# Designing a minibinder against an OmpR family response regulator

The surface covered by this binder is a patch of helices and adjoining loops, where arginines and histidines lie among threonines and a few hydrophobic side chains. It belongs to an OmpR family two-component response regulator from Gemmatimonas. All structures and binding effects described here were computed, and none was measured.

Target sequence: MTAVRLHLLIVEDDEHVRHALRETLQEYAADVSEAATAQEGLTIASRQTLDAIILDLGLPDSTGLALCQSLRAFTQVPILVLSAMHDENSKVALLNAGADDYVTKPFSSAELVARIHAHVRRVSDRRDGISPVLLRLGDVELDLQQRVATRAGQPLRLTPTEWTLLRVLVAQRGRTMTHRQLFLAVWNREYGDASLHLRVHLTHLRRKIEANPAEPRFIVTDPGVGYRFEPPAADEPA

Starting binder: MKRKRSSSDEEEDDEEFDKYIEQFIDVFEEARKNGEGPDIEKLKKIVKKMVEKFGPDAYDYLMEVVEILLQ

A model of the two together, with the target as the first chain:
């Protein structure tokens, strides 16, 4: 097994920069996914298994800091941030938000590739591989990184749509996502009835992870607005 | 994309299952727009394909979907 078959995500709003990065990275990675906005980046990362994420600070809909924080809610893959800024406070803030590296523009393709390989190699050299992102909801245990779940120690199967919904909601924990925001984040399309699709999938998800689906504790409806994830209290028992 | 891979085969099956659920829900969406009941022949076709591909448990799942959508 070689590292030739990496799956990378590029989050960059400048079409020319994004294209140049994709061309460069395809020489070393099997698959490159692209996003022009933070929302698209979060959607792709929520739906796909990635080996690393490269993101730019200057996104039209969010900061790189906010995106890093959101991504760390469900993934521990290497995150490299591209920035034109050189100041130490910005660098420290991004690393504290969960970025693994901070590459100042302008940079060479060779420099970027070397940094990506170094971080990916470090993760692959670990005995257990990439670290899990664990979420415990009573007797339900979820690994948001690997998309593995158990209830009371027994395997619990979530669909790809249910995993994506969960990841997206957890990334925004405590904040209500509107029906339209959630629909776009999960299905990435403008057409369709957000309410019907969300109702079906969230009802099934609640049946799987809530102790009482009729009175949900974690996936909460905000009537007329949307849904939110309410995290467990720090001392909440199983 | 049409290449055979053991672990990716399971992911493709799960994604196909979700696509059928999407199609099934869309039939109810069309019905609401048109002010008529859902197209029964379309629903039957989807049910048949899903039971054939994923087994009889798919029928039970789809009946739960109907129950949810009619609330």
């Amino acid at each position: 097994m070689t590292a030739v078959r990496l799956h990378l995500l590029i989050v960059e709003d400048d079409e020319h920069v994004r294209h140049a990065l994709r061309e460069t990275l395809q020489e070393y990675a099997a698959d490159v996914s692209e996003a022009a906005t933070a929302q698209e980046g979060l959607t792709i990362a929520s739906r796909q298994t990635l080996d690393a994420i490269i993101l730019d600070l200057g996104l039209p809909d969010s900061t790189g800091l906010a995106l890093c924080q959101s991504l760390r809610a469900f993934t521990q893959v290497p995150i490299l941030v591209l920035s034109a800024m050189h100041d130490e406070n910005s660098k420290v803030a991004l690393l504290n938000a969960g970025a693994d590296d901070y590459v100042t523009k302008p940079f060479s393709s060779a420099e970027l590739v070397a940094r990506i390989h170094a971080h990916v190699r470090r993760v692959s050299d670990r005995r257990d591989g990439i670290s899990p992102v664990l979420l415990r909801l009573g007797d339900v245990e979820l690994d948001l990184q690997q998309r593995v779940a158990t209830r009371a120690g027994q395997p619990l199967r979530l669909t790809p749509t249910e995993w994506t919904l969960l990841r997206v909601l957890v990334a925004q924990r405590g904040r209500t996502m509107t029906h339209r925001q959630l629909f776009l984040a999960v299905w990435n399309r403008e057409y369709g009835d957000a309410s019907l699709h969300l109702r079906v999938h969230l009802t099934h998800l609640r049946r799987k992870i809530e102790a009482n689906p009729a009175e949900p504790r974690f996936i909460v409806t905000d009537p007329g607005v949307g849904y939110r994830f309410e995290p467990p209290a720090a001392d909440e028992p199983a | 994309m049409k290449r055979k891979r053991s672990s990716s085969d399971e992911e493709e099956d799960d994604e196909e299952f979700d696509k059928y659920i999407e199609q099934f829900i869309d039939v109810f969406e069309e019905a609401r727009k048109n002010g008529e009941g859902p197209d029964i022949e379309k629903l039957k076709k989807i049910v048949k394909k899903m039971v054939e591909k994923f087994g009889p448990d798919a029928y039970d799942y789809l009946m739960e979907v109907v129950e949810i959508l009619l609330q």

The binder had 71 residues, so every higher residue number below belongs to the target. At the start, the binder's first helix ran from Asp14, paired with the target's Arg157, to Arg32, resting on Leu196. Its third helix lay against Val200, His204 and their neighbours. Each design added two swaps to the parent sequence, meaning the best sequence found up to that point.

## Asp14Ala + Ile68Asn

This pair was predicted to diminish binding sharply, and the design could not be placed reliably on the target. In the parent sequence, Asp14 formed a salt bridge with Arg157 and touched Pro160, while Ile68 lay against Arg199, Val200 and Thr203. Alanine removed a charge and asparagine made a hydrophobic contact polar, so either could have been responsible.

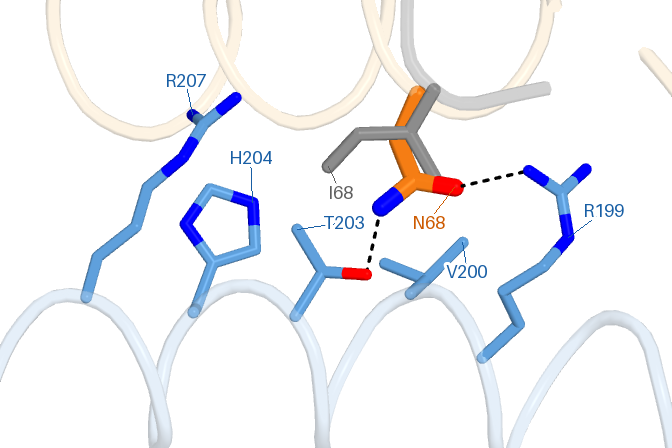
Ile68Asn near Arg199, Val200 and Thr203, with the old side chain gray, the new one orange and target residues blue. These views use one predicted model apiece and draw its polar contacts as dashes; a bond that most other predictions lack is treated as absent in the text.

## Glu22Asp + Val27Ile

With these swaps, the design came out ahead in the prediction. Glu22 had hydrogen-bonded to Trp187 and leaned on His197. Aspartate, one carbon shorter, hydrogen-bonded to Trp187, His197 and His201, suggesting a better fit among their ring nitrogens. Position 27 had no lasting target contact with either side chain, although an indirect contribution remained possible. Both swaps entered the parent sequence.

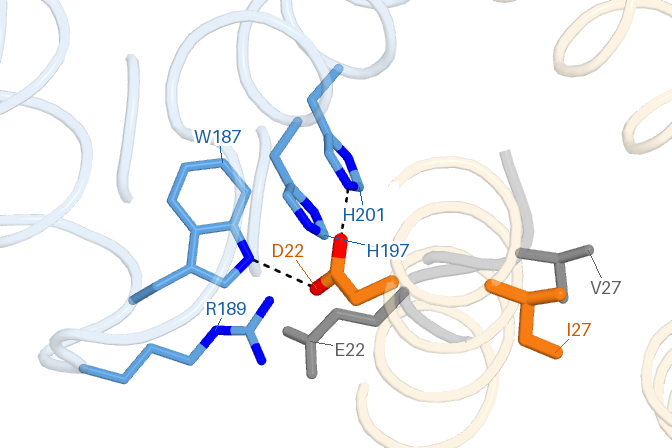
Glu22Asp and Val27Ile, shown with the target's Trp187, Arg189, His197 and His201.

## Asp18Ser + Glu64Ile

The prediction put this design far behind. Asp18 had hydrogen-bonded to Thr159 and to both the side chain and backbone of Thr161, whereas serine only grazed the target. Ile64 lay against Val200, Thr203, His204 and Arg207, but could not reproduce glutamate's hydrogen bond to His204 or salt bridge with Arg207. The binder shifted, and a new Glu67 salt bridge with Arg207 apparently did not compensate.

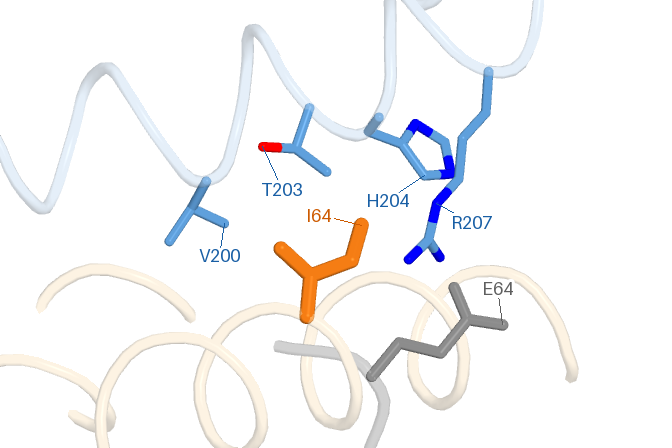
Glu64Ile beside the target's Val200, Thr203, His204 and Arg207.

## Ile25Phe + Tyr61Phe

Introducing two phenylalanines was predicted to diminish binding greatly and left the binder's position uncertain. Ile25 had nestled against Leu196, His197 and Val200, where a rigid ring may have been too bulky. Tyr61 had rested on His204 and hydrogen-bonded to it, and phenylalanine lacks the hydroxyl for that bond. The two effects could not be separated.

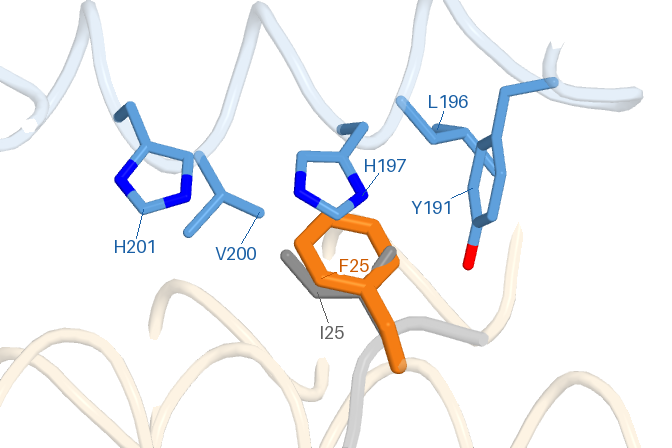
Ile25Phe among the target's Tyr191, Leu196, His197, Val200 and His201.

## Ile25Val + Ile68Met

Although both swaps were conservative, the design came out well behind in the prediction. Val25 kept the same partners as isoleucine. Met68 retained Val200 and Thr203 but exchanged Arg199 for His204. These modest differences did not explain so large a drop, though a smaller valine and a more flexible methionine may have fitted less snugly.

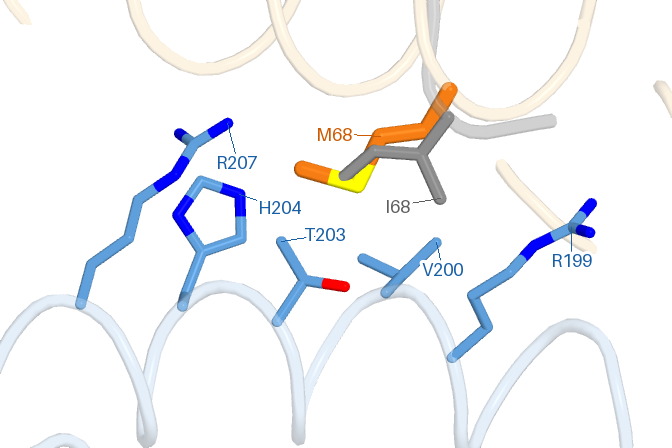
Ile68Met alongside the target's Arg199, Val200, Thr203 and His204.

## Glu15Pro + Asp22His

Here the swaps were predicted to diminish binding severely, and no dependable arrangement of the complex emerged. Glu15 had touched Pro160, and proline, which lacks a backbone amide hydrogen, could have disturbed the first helix. Histidine put a larger ring where the small Asp22 carboxylate had bonded to Trp187, His197 and His201.

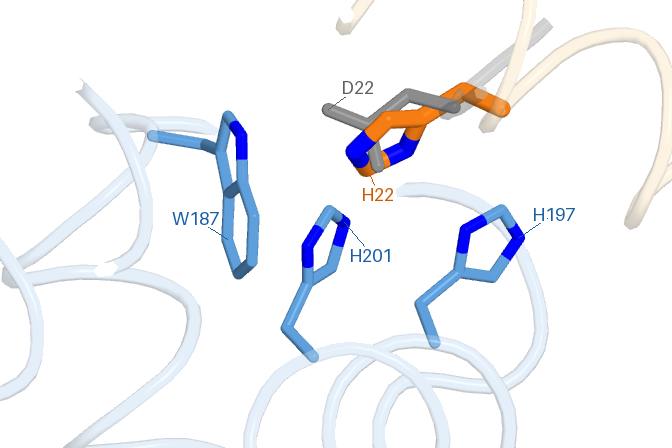
Asp22His facing the target's Trp187, His197 and His201.

## Asp22Gly + Glu29Met

This combination fell far behind in the prediction. Glycine gave up the hydrogen bonds of Asp22 and merely brushed His197. Met29 lay against Tyr191, Asp193 and Leu196, replacing glutamate's contact with Gly192 and its hydrogen bond to the Asp193 backbone. Emptying position 22 seemed the likelier cause, especially as glycine also tends to destabilize helices.

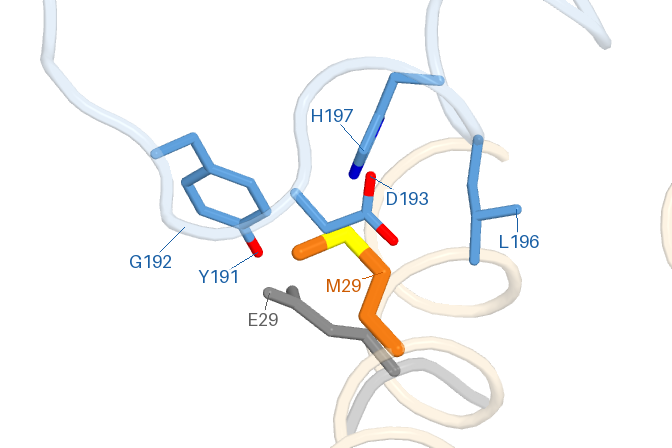
Glu29Met near the target's Tyr191, Gly192, Asp193 and Leu196.

## Phe17Trp + Glu64Asp

Together, these swaps were predicted to boost binding. Asp64 kept both the hydrogen bond to His204 and the salt bridge with Arg207, and neither aromatic residue at position 17 made sustained contact with the target. The contacts therefore did not account for the gain. Tryptophan might have altered the binder's internal packing, but this was not tested alone. Both swaps were carried forward.

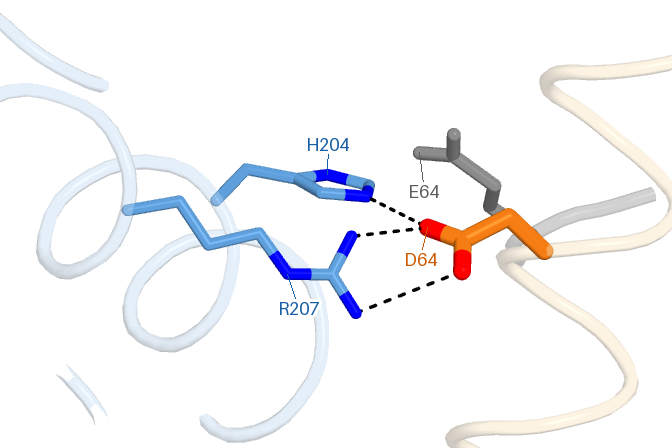
Glu64Asp with the target's His204 and Arg207.

## Asp64His + Leu69Lys

A steep loss of binding was predicted for this design, which had no trustworthy placement on the target. Histidine removed the negative charge that had paired with Arg207. Lysine brought a positive charge to the spot where Leu69 had covered Leu196 and Val200, close to Arg199. Both changes plausibly suited this surface poorly.

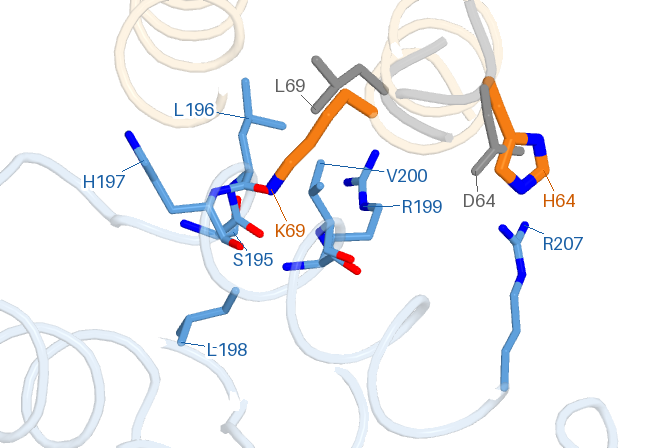
Leu69Lys and Asp64His overlaid on the parent sequence's pose, with target residues including Leu196, Arg199, Val200 and Arg207.

## Asp26Val + Asp64Trp

Replacing both aspartates left the design far behind in the prediction. Asp26 had hydrogen-bonded to Tyr191 and His197, while valine made no persistent contact. Trp64 spread over Thr203, His204 and Arg207 but lost the hydrogen bond and salt bridge. As with isoleucine at position 64, added packing seemed a poor substitute for a carboxylate.

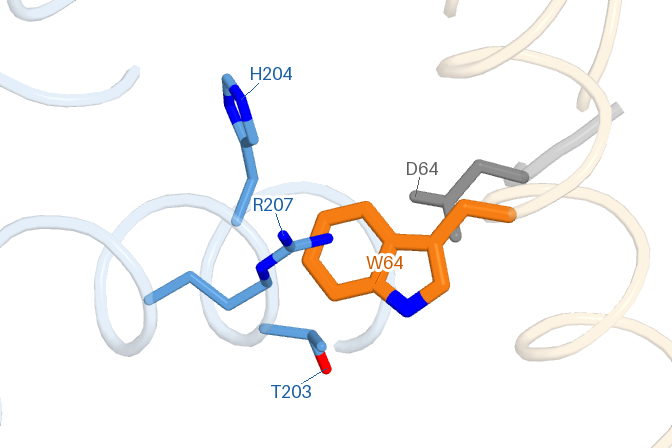
Asp64Trp against the target's Thr203, His204 and Arg207.

## Asp14Val + Asp26Asn

These swaps were predicted to diminish binding substantially. Val14 still touched Pro160 but could not form a salt bridge with Arg157. Asn26 kept the hydrogen bond to His197 and lost the one to Tyr191. Nearby, Asp22 paired with Arg189 and let go of Trp187 and His201, suggesting that removing charge could rearrange neighbouring bonds too.

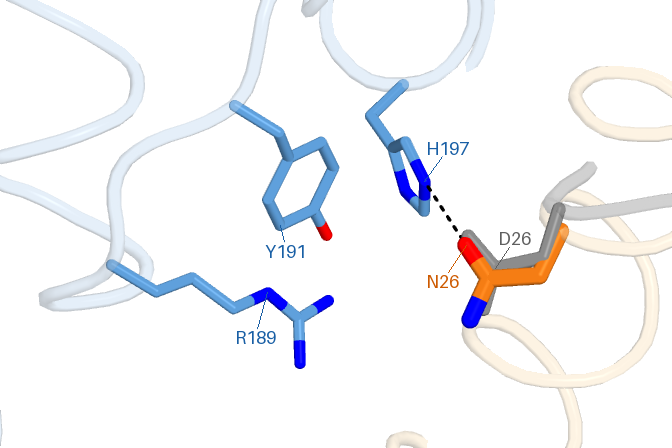
Asp26Asn near the target's Arg189, Tyr191 and His197.

## Ile68Tyr + Leu69Trp

With two aromatic rings at the end of the third helix, the design came out far behind in the prediction. Tyr68 kept Arg199, Val200 and Thr203 and reached Leu196, but lost His204. Trp69 touched Leu196 without leucine's contact to Val200. Elsewhere, Arg32 left Leu196 and Tyr61 lost its hydrogen bond to His204. Despite some new contacts, the rings probably fitted less well than the aliphatic side chains.

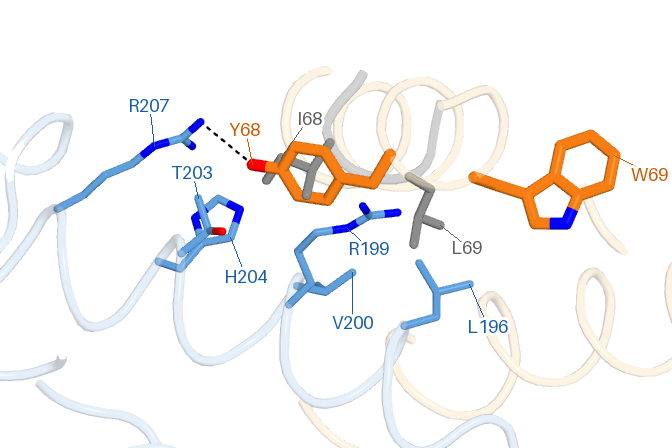
Ile68Tyr and Leu69Trp, shown with the target's Leu196, Arg199, Val200 and Thr203.

## Glu29Ala + Val65Asn

The prediction placed this design ahead. In the parent sequence, Glu29 had touched Tyr191 and Leu196 but sat near the similarly charged Asp193. Alanine rested on Asp193 without that likely repulsion. Asn65 preserved valine's contact with Val200 and took over hydrogen bonding to His204 from Asp64, while Ile21 gained contact with His201. Either swap could have helped, and both joined the parent sequence.

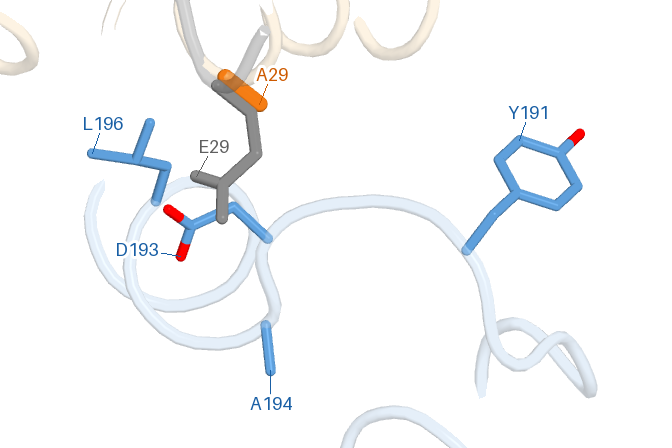
Glu29Ala beside the target's Tyr191, Asp193 and Leu196.

## Arg32Lys + Asp64Glu

Predicted binding was essentially unchanged by this pair. Lys32 kept arginine's salt bridge with Asp193 but lost its hydrogen bond to Ser195 and contact with Leu196. It also avoided a close approach to the positive Arg199, which may have offset those losses. Glu64 paired with Arg207 just as aspartate had. The parent sequence was retained.

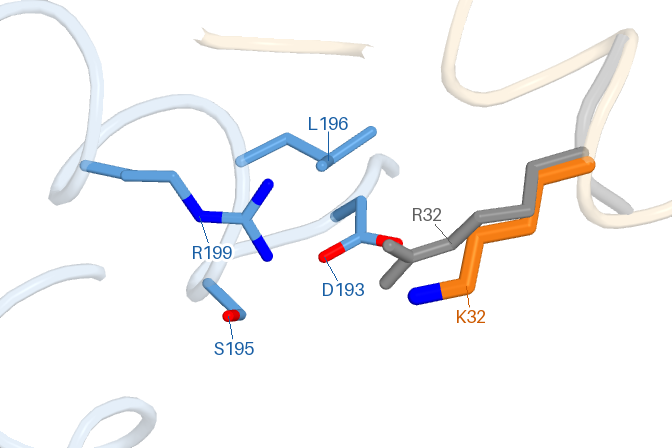
Arg32Lys with the target's Asp193, Ser195, Leu196 and Arg199.

## Asp22Asn + Asn65Pro

This design trailed by a wide margin in the prediction. Asn22 still hydrogen-bonded to Trp187 and His201, but lacked aspartate's charge and its packing against Trp187. Pro65 touched Val200 and His204 without asparagine's hydrogen bond, and may have distorted the third helix. Consistent with a poorer fit, Ile21 lost contact with His201 and Ile68 with His204.

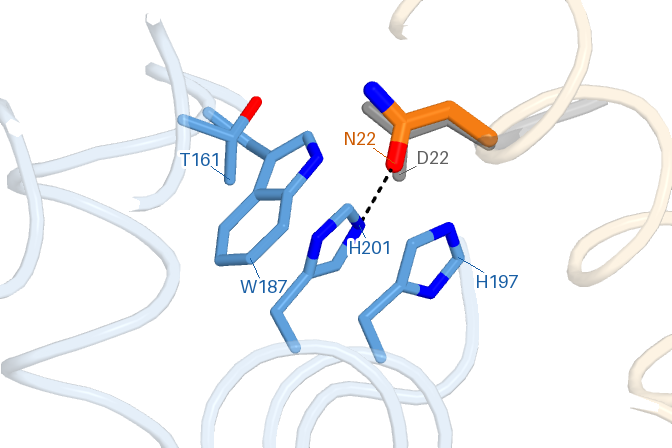
Asp22Asn near the target's Thr161, Trp187, His197 and His201.

## Arg32Lys + Val66Ala

The design came out about level in the prediction. Lysine again kept only the salt bridge with Asp193, and position 66 stayed clear of lasting target contact. Ala29 lost touch with Asp193 and Ile68 with His204, at little apparent cost. Neither swap was kept.

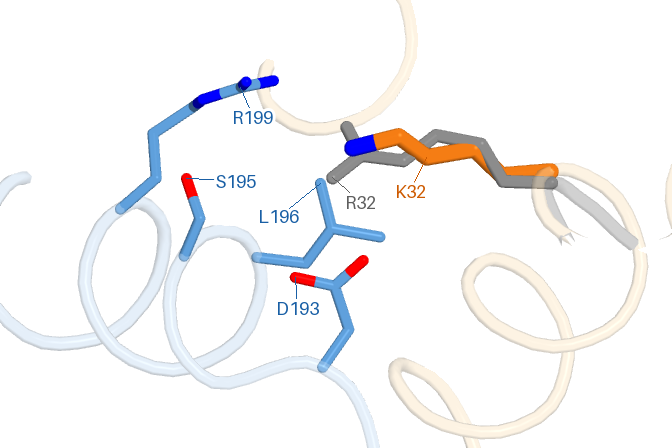
Arg32Lys near the target's Asp193, Ser195, Leu196 and Arg199.

## The resulting binder

The best design combined Phe17Trp + Glu22Asp + Val27Ile + Glu29Ala + Glu64Asp + Val65Asn. It came out far ahead of the starting binder in the prediction, and its interface was modelled with confidence.

Final binder: MKRKRSSSDEEEDDEEWDKYIDQFIDIFAEARKNGEGPDIEKLKKIVKKMVEKFGPDAYDYLMDNVEILLQ

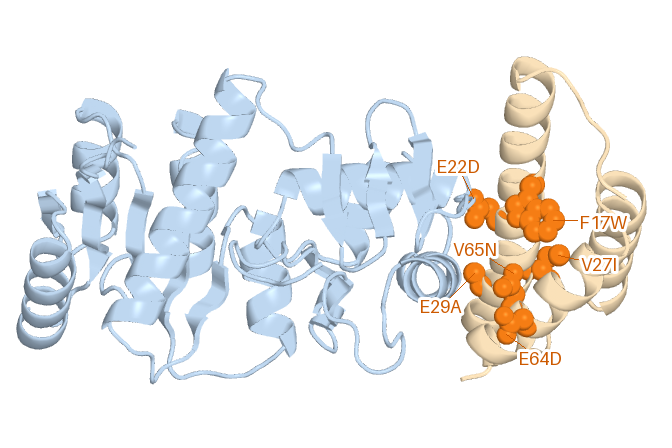
The whole final complex, with the target pale blue, the binder pale orange and side chains that differ from the start as orange spheres.

## What this target wants from a binder

Because swaps came in pairs, preferences at single positions remained inferences. The predictions favored a hydrophobic centre, with the binder's Ile25, Ile68 and Leu69 covering the target's Leu196 and Val200. Designs with aromatic, polar or even similar aliphatic replacements at these positions all fell behind.

Around that centre, the predictions favored acidic side chains: Asp14 for Arg157, Asp18 for Thr161, Asp22 for Trp187 and His201, Asp26 for Arg189 and His197, and aspartate or glutamate at position 64 for Arg207. The target's own acid, Asp193, was best met by a small, neutral Ala29 and by arginine or lysine at position 32. His204 was served by packing from Tyr61 and a hydrogen bond from Asn65.

The changes to avoid, according to the predictions, were removing the charge from those five acidic positions, crowding the hydrophobic centre with rings, and putting proline or glycine into the contacting helices.